# An antibody Fv against a dodecin domain-containing protein

This site on a dodecin domain-containing protein poses a mixed chemical problem. A helix rich in carboxylates lies beside strands bearing hydrophobic side chains and lysines, and one antibody Fv must accommodate both surfaces. All structures and binding effects described here are inferred by computation, not observed in experiments.

Target: MPPAKDYVRRRRPSPRITSETAKVIKLVGTSTDSWEDAAQSALDDADETLEGITGIEIESQTADVQDGRIQEYTTTIHVSFGLQR

Starting Fv: VH: DVQLQESGPSLVKPSQTLSLTCSVTGDSVSKRSWSWIRKFPGNRLEYMGYVRRRRPPLYNPSLKSRISITRDTSKNQYYLDLNSVTTEDTATYYCANIFEGYWGQGTLVTVSA VL: DIVLTQSPATLSVTPGNSVSLSCRASQSVDSVLHWYQQKSHESPRLLIKYADLRASGIPSRFRGRGRGTRFRLSINSVETEDFGMYFCQQSFLFPYTFGGGTKLEIK

The two are predicted to dock like this:
């Protein structure tokens, strides 16, 4: 997910990562608007707790359906970030 | 140095609205997500909900339409309103930013006739 | 809601010994599981975030591990300042939930 890495750097530059070690965590985001916004929701929360976010990978996109209508979008992402020593 | 301080009444009668204020110093209430959490007698913790930086607040479904969390950027404060309280709402209430791990000291609110 | 079950409820230990506290989730929370300490008359203090990342200022004797449904907090060489309550907390799926706690007390 190279674009997410560029996005993070432009909006909120992370400290320079001097380690080659990266960690990946799985997060779930939801939205009533879209799968893209659901992913951003999860990333917004991660951005508050993690430094050095470099990118995301989409694992899945699902939606709750009721009476033939989508009620809520769910996007599961893997967020990569550098470990700071 | 971020500090959080709860304020509000320590006694509320059943059916009334419990209203609490969290005063934030050392950080901007507009730049973070801010939570209300309560601890019941017996040490059970409940995450009540949070106001989010760029999104509508999220509330624990167990509280449904009784809860409202709002903020006032000019005062650097955020608020809890919990409507129609019962004695089961007796708890110590904490304001917190759980993402950074900042918590207030907590304030005991007793709901009693 | 995801239920977090902590065991044991109480753990008695002589300072200098090591302990391990357990937290189980009713369904997977991946690695999005955090640990707090709360001493008497104090606010909760974040120890470990995302299963194994120590929060700022937390001594290296505190270590977390786990993924999925099973998590542990280890404290090597317990010090007198470590006695108090320990809670696990998940922020994988809303509503976020806490464990019932483990009381760490002097033997």
């Amino acid at each position: 997910m190279p674009p997410a890495k560029d996005y993070v750097r432009r909006r909120r530059p992370s400290p320079r990562i001097t380690s080659e070690t990266a960690k990946v965590i799985k997060l779930v985001g939801t939205s009533t608007d879209s799968w893209e916004d659901a992913a951003q929701s999860a990333l917004d929360d991660a951005d508050e707790t993690l430094e050095g976010i470099t990118g995301i990978e989409i694992e899945s996109q699902t939606a709750d359906v009721q009476d033939g209508r989508i009620q809520e979008y769910t996007t599961t992402i893997h967020v990569s970030f550098g470990l700071q020593r | 140095d971020v500090q959080l301080q709860e304020s509000g009444p320590s006694l509320v009668k059943p059916s009334q609205t419990l209203s609490l204020t969290c005063s934030v110093t050392g950080d901007s209430v507009s730049k973070r997500s801010w939570s209300w959490i309560r601890k019941f007698p017996g040490n059970r913790l409940e995450y009540m909900g949070y106001v989010r930086r760029r999104r509508p607040p999220l509330y624990n479904p167990s509280l449904k339409s009784r809860i409202s969390i709002t903020r006032d950027t000019s005062k650097n404060q955020y608020y809890l309103d919990l409507n129609s309280v019962t004695t089961e709402d007796t708890a110590t209430y904490y304001c917190a930013n759980i993402f950074e791990g900042y918590w207030g000291q907590g304030t005991l609110v007793t709901v009693s006739a | 809601d995801i239920v977090l079950t902590q065991s044991p409820a109480t753990l008695s230990v002589t300072p200098g010994n090591s302990v391990s506290l357990s937290c189980r989730a009713s369904q997977s929370v991946d690695s999005v599981l955090h640990w707090y300490q709360q001493k008497s008359h104090e606010s909760p203090r974040l120890l470990i975030k995302y299963a194994d990342l120590r929060a700022s200022g937390i001594p290296s004797r505190f270590r977390g591990r786990g993924r999925g449904t099973r998590f542990r907090l280890s404290i090597n060489s317990v010090e007198t300042e470590d006695f108090g309550m320990y809670f696990c907390q998940q922020s994988f799926l809303f509503p976020y939930t806490f464990g019932g706690g483990t009381k760490l007390e002097i033997k």

Numbering is sequential along each chain. Initially, the heavy chain faces the target's helix, including Asp37, Asp44, Asp45 and Glu48, while the light chain covers target Lys23 to Val28, Thr49, Leu50 and Phe81. Each design is made from, and compared with, the best so far, called the incumbent.

## Heavy-chain loops along the helix

The first design combines heavy-chain serine 33 to glutamine, heavy-chain arginine 52 to leucine and light-chain leucine 93 to isoleucine, and is predicted to bind more weakly. Gln33 hydrogen-bonds to target Asp45 but keeps only the backbone part of serine's hydrogen bonding to Glu48. Leu52 loses a marginal contact with target Ser41, and Ile93 loses the packing on Val28. Heavy-chain Arg53 and light-chain Asp30 also lose polar contacts, so blame cannot be assigned to one mutation.

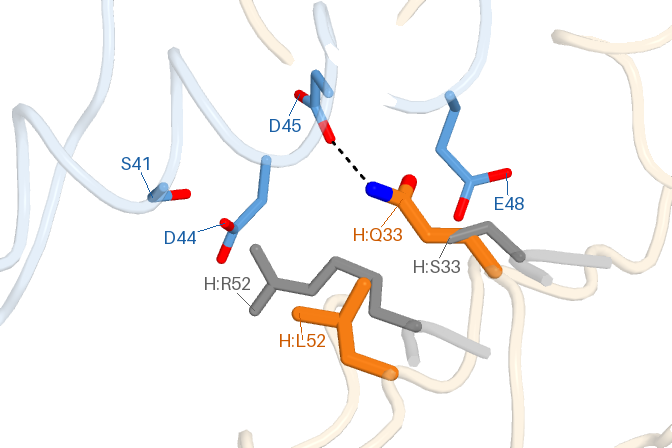
Heavy-chain serine 33 to glutamine and arginine 52 to leucine near target Ser41, Asp44, Asp45 and Glu48, with old side chains gray, new ones orange and target residues blue. Only one of the repeated predictions is pictured each time, with dashes for its possible hydrogen bonds; some don't hold up in repeat predictions, and the text doesn't count them.

Heavy-chain serine 33 to isoleucine, alone, is predicted to impair binding. Isoleucine packs on target Asp45 and Glu48 but loses the hydrogen bonds to Glu48. Nearby heavy-chain arginines gain contacts, apparently too little to offset placing hydrocarbon against carboxylates.

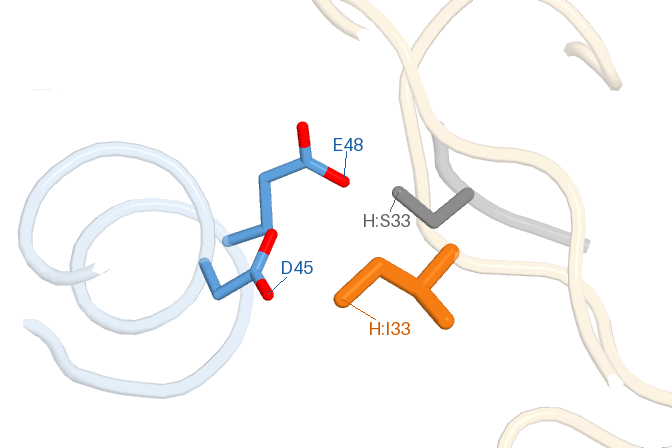
Heavy-chain serine 33 to isoleucine beside target Asp45 and Glu48.

Mutating heavy-chain arginine 54 to tyrosine leaves predicted binding about the same. Either side chain only grazes target Asp44, which may explain the tolerance. The starting Fv remains the incumbent.

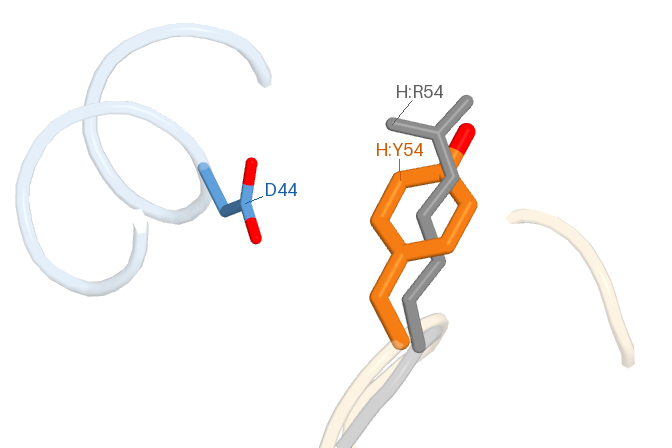
Heavy-chain arginine 54 to tyrosine near target Asp44.

## Light-chain CDR-L2

Light-chain tyrosine 50 to aspartate is predicted to impair binding severely. Tyrosine packs on target Ile25, Thr49 and Leu50 and hydrogen-bonds to Thr49. The mutant cannot be placed reliably, so its contacts are unknown, but a short, charged side chain plausibly suits this largely nonpolar patch poorly.

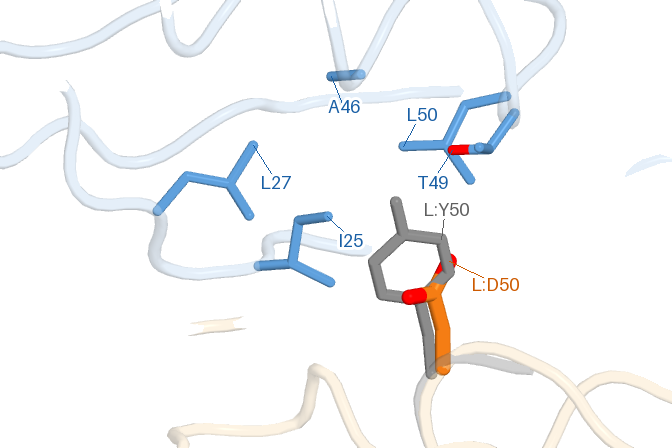
Light-chain tyrosine 50 to aspartate, overlaid on the earlier pose, with target Ile25, Leu27, Ala46, Thr49 and Leu50.

## Heavy-chain loops around target Glu48

With heavy-chain isoleucine 98 to leucine, the Fv is predicted to bind more tightly and becomes the incumbent. Neither residue of this CDR-H3 position touches the target consistently, so contacts do not explain the gain.

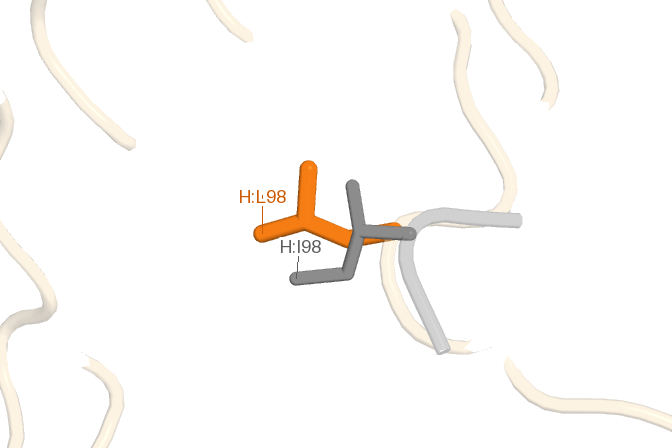
Heavy-chain isoleucine 98 to leucine, with no target residue close enough to draw.

Next door, heavy-chain phenylalanine 99 to leucine has little predicted effect and is set aside. Phenylalanine lies against target Asp45, Glu48 and Thr49, whereas leucine reaches only Thr49. The aromatic ring seems dispensable.

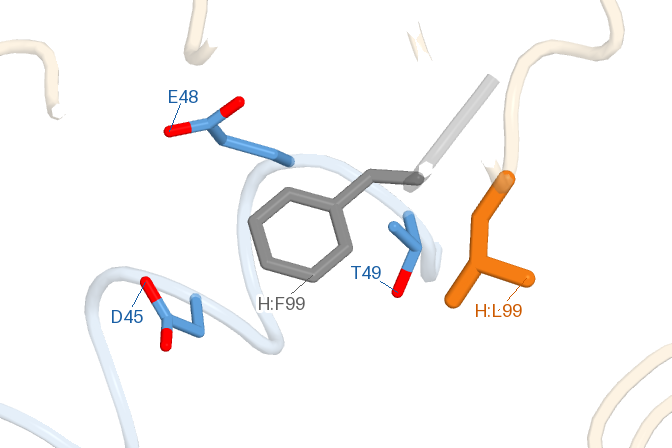
Heavy-chain phenylalanine 99 to leucine beside target Asp45, Glu48 and Thr49.

For heavy-chain arginine 32 to lysine, predicted binding is again essentially unchanged, and the incumbent stays. Both residues are cationic, and both merely brush target Glu48.

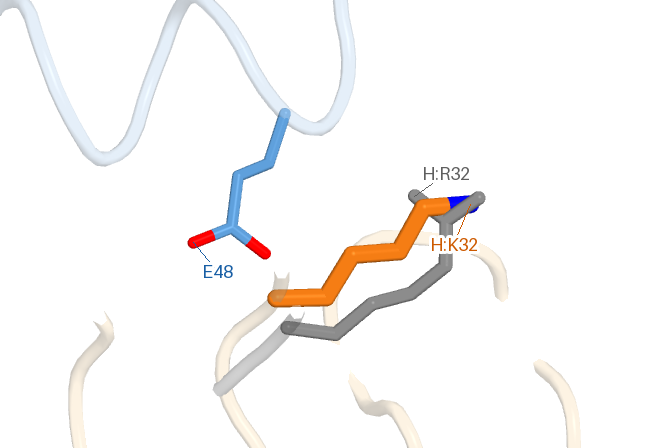
Heavy-chain arginine 32 to lysine near target Glu48.

A design carrying heavy-chain serine 33 to lysine is predicted to bind much more weakly. Lysine forms a salt bridge with target Asp45 and keeps the backbone bond to Glu48, but serine's side-chain bond disappears. Heavy-chain Tyr50 also loses its hydrogen bond and packing with Asp45. The new charge pair appears to displace more useful interactions.

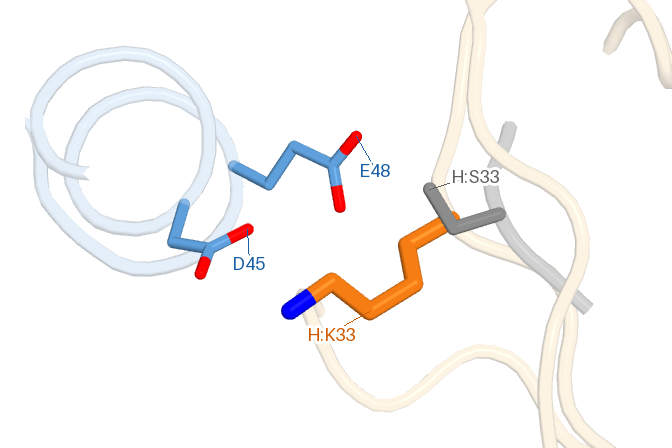
Heavy-chain serine 33 to lysine beside target Asp45 and Glu48.

## The helix surface and the CDR3 loops

Together, heavy-chain arginine 32 to lysine, arginine 55 to phenylalanine and phenylalanine 99 to leucine are predicted to improve binding, and all are carried forward. Phe55 gives up arginine's salt bridges with target Asp37 and Asp44 and rests on Asp37, Gln40 and Ser41. Lys32 now packs on target Glu48, and Leu99 on Asp45, Glu48 and Thr49. Elsewhere in the heavy chain, Arg53 pairs with target Asp44, Arg54 packs on Gln40, and Glu100 comes near Glu48.

The mutations at 32 and 99 were each neutral alone, which points toward Phe55, although a joint effect remains possible. Exposed salt bridges often yield little in water, and a ring covering the helix may offer more.

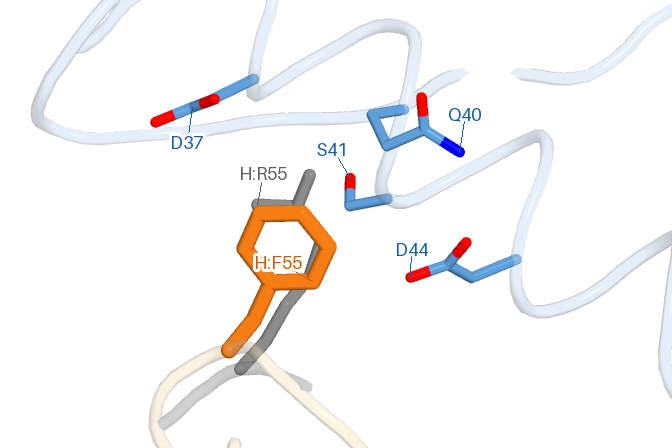
Heavy-chain arginine 55 to phenylalanine, with the old binder overlaid on the new pose, beside target Asp37, Gln40, Ser41 and Asp44.

Light-chain phenylalanine 92 to tyrosine makes no appreciable difference to predicted binding and is not retained. Both rings pack on target Lys26 and Val28, and the hydroxyl adds no evident interaction.

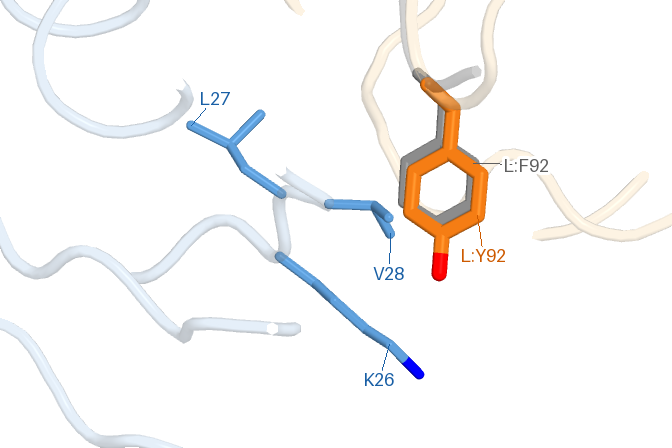
Light-chain phenylalanine 92 to tyrosine beside target Lys26, Leu27 and Val28.

Changing heavy-chain glutamate 100 to isoleucine is predicted to improve binding, giving a new incumbent. Glutamate sits near the like charge of target Glu48, while isoleucine makes no persistent target contact. Relief of repulsion is the likely explanation, and heavy-chain Leu98 also gains packing on target Asp45.

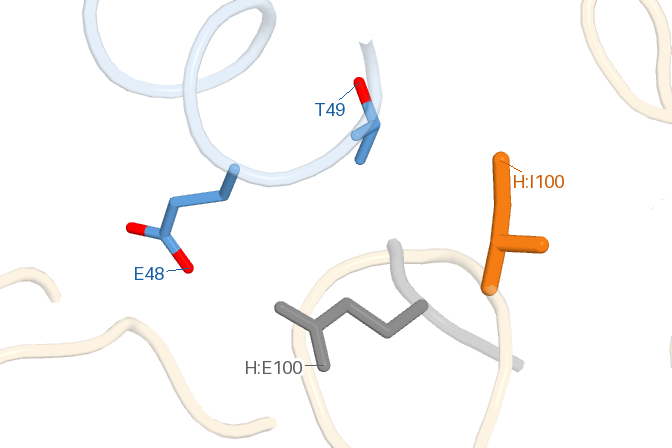
Heavy-chain glutamate 100 to isoleucine near target Glu48 and Thr49.

## Positions across both chains

Heavy-chain arginine 54 to aspartate, heavy-chain phenylalanine 55 to arginine and light-chain tyrosine 96 to tryptophan are jointly predicted to impair binding. In the incumbent, Arg54 packs on target Gln40 and forms a salt bridge with Asp44; aspartate does neither. Arg55 recovers its salt bridges with target Asp37 and Asp44 at the expense of the ring's packing. Trp96, like tyrosine, scarcely reaches target Asp45. The individual effects are unresolved.

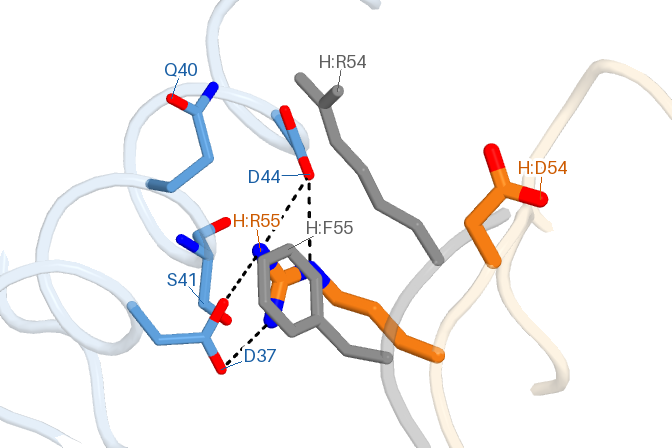
Heavy-chain phenylalanine 55 to arginine and arginine 54 to aspartate beside target Asp37, Gln40, Ser41 and Asp44.

When heavy-chain serine 33 to lysine is tried on this incumbent, the Fv is predicted to bind more weakly. Lysine again pairs with target Asp45, while the side-chain bond to Glu48 is lost. Heavy-chain Arg52 and Leu99 gain contacts with Asp45, but Tyr50 and Leu98 lose theirs, suggesting the same unfavorable exchange.

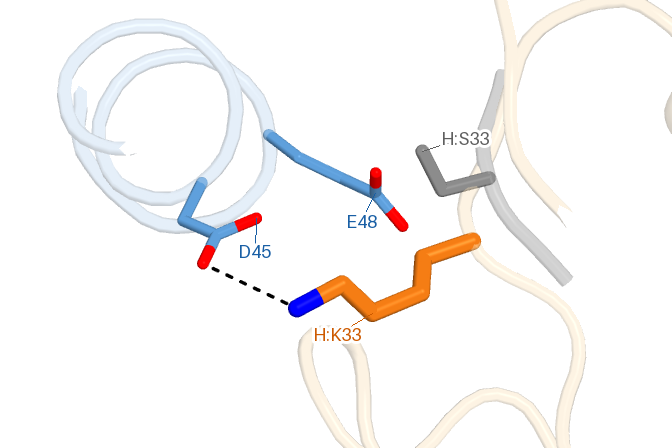
Heavy-chain serine 33 to lysine with target Asp45 and Glu48.

Combining heavy-chain serine 33 to aspartate with light-chain tyrosine 50 to asparagine and leucine 53 to glutamine is predicted to impair binding greatly. No dependable model of the complex emerges. Asp33 would bring negative charge toward target Glu48, and the amides would replace side chains that pack on target Ile25, Thr49, Leu50 and Phe81. Any of these could contribute.

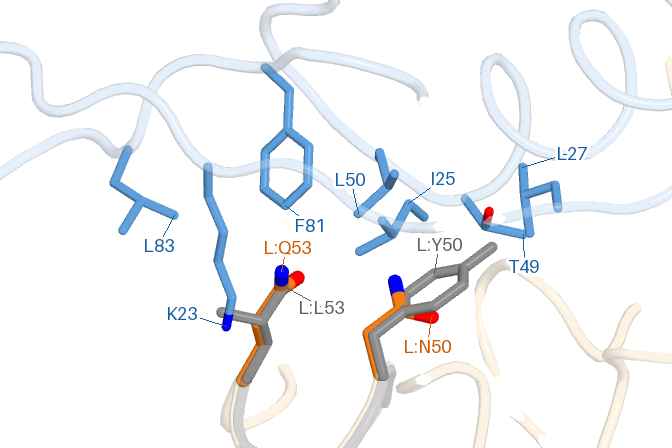
Light-chain tyrosine 50 to asparagine and leucine 53 to glutamine, overlaid on the earlier pose, with target Lys23, Ile25, Leu27, Thr49, Leu50, Phe81 and Leu83.

A design with heavy-chain arginine 54 to glycine, heavy-chain phenylalanine 55 to arginine and light-chain tyrosine 96 to tryptophan is predicted to bind more weakly. Gly54 loses the contacts with target Gln40 and Asp44, Arg55 again trades packing for salt bridges, and Trp96 stays marginal. Because glycine is uncharged, repulsion from Asp54 is probably not the whole explanation for the related design's decline.

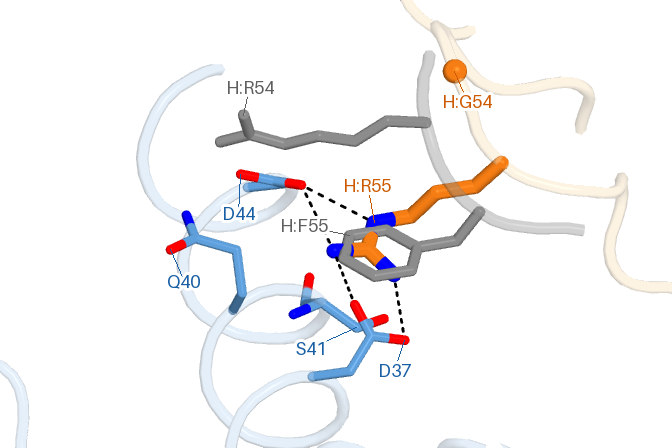
Heavy-chain phenylalanine 55 to arginine and arginine 54 to glycine beside target Asp37, Gln40, Ser41 and Asp44.

Heavy-chain serine 33 to methionine is predicted to impair binding. Methionine spreads over target Asp44, Asp45 and Glu48 and preserves the backbone bond, while light-chain Tyr96 gains a hydrogen bond to Asp45. The added contact apparently cannot replace serine's hydroxyl bond to Glu48.

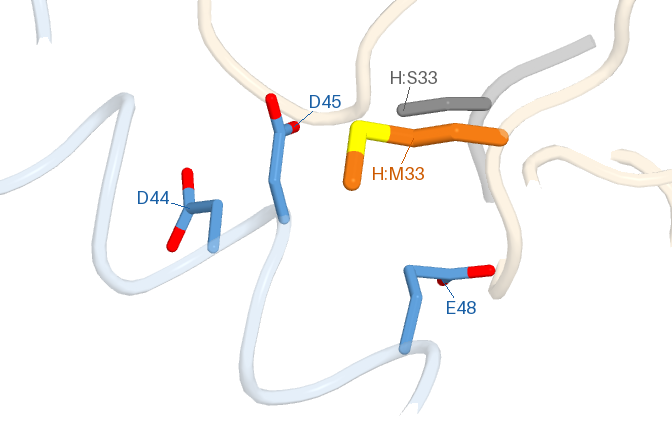
Heavy-chain serine 33 to methionine beside target Asp44, Asp45 and Glu48.

## The complete interface

The best design is the incumbent established by glutamate 100 to isoleucine. It carries heavy-chain Lys32, Phe55, Leu98, Leu99 and Ile100 with the original light chain. Its interface is modelled with confidence, and it is predicted to bind far more tightly than the starting Fv.

Final Fv: VH: DVQLQESGPSLVKPSQTLSLTCSVTGDSVSKKSWSWIRKFPGNRLEYMGYVRRRFPPLYNPSLKSRISITRDTSKNQYYLDLNSVTTEDTATYYCANLLIGYWGQGTLVTVSA VL: DIVLTQSPATLSVTPGNSVSLSCRASQSVDSVLHWYQQKSHESPRLLIKYADLRASGIPSRFRGRGRGTRFRLSINSVETEDFGMYFCQQSFLFPYTFGGGTKLEIK

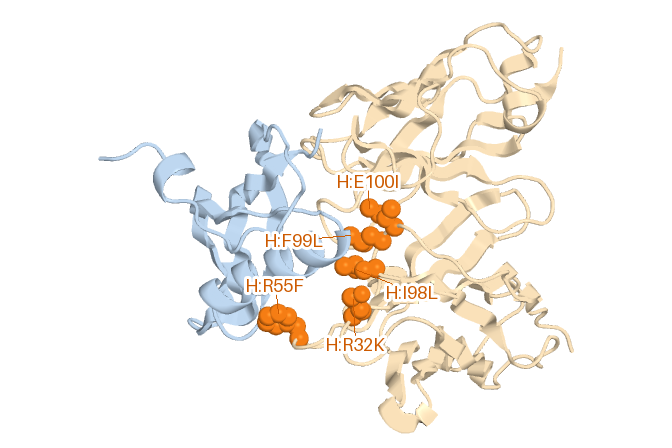
The final complex, with the target pale blue, the binder pale orange and side chains that differ from the start as orange spheres.

On the acidic helix, the predictions favor well-placed hydrogen bonds and packing over simply adding salt bridges. Heavy-chain position 33 prefers a small serine bonded to target Glu48, with heavy-chain Tyr50 left free to engage Asp45. Every design with a larger residue at 33 fares worse, even with a complementary charge. Heavy-chain Phe55 alongside Arg54 is favored over target Asp37 to Asp44, though neither is isolated in that arrangement. CDR-H3 suits leucine at 98, leucine or phenylalanine at 99, and an uncharged residue such as isoleucine at 100.

On the strands and the adjoining Thr49 and Leu50 of the target, the predictions favor keeping light-chain Tyr50 and accept either phenylalanine or tyrosine at light-chain 92. Light-chain Leu53 and Leu93 supply further nonpolar packing, although neither is tested alone. The features to avoid are bulk at heavy-chain 33, negative charge near target Glu48, and short polar replacements for light-chain Tyr50.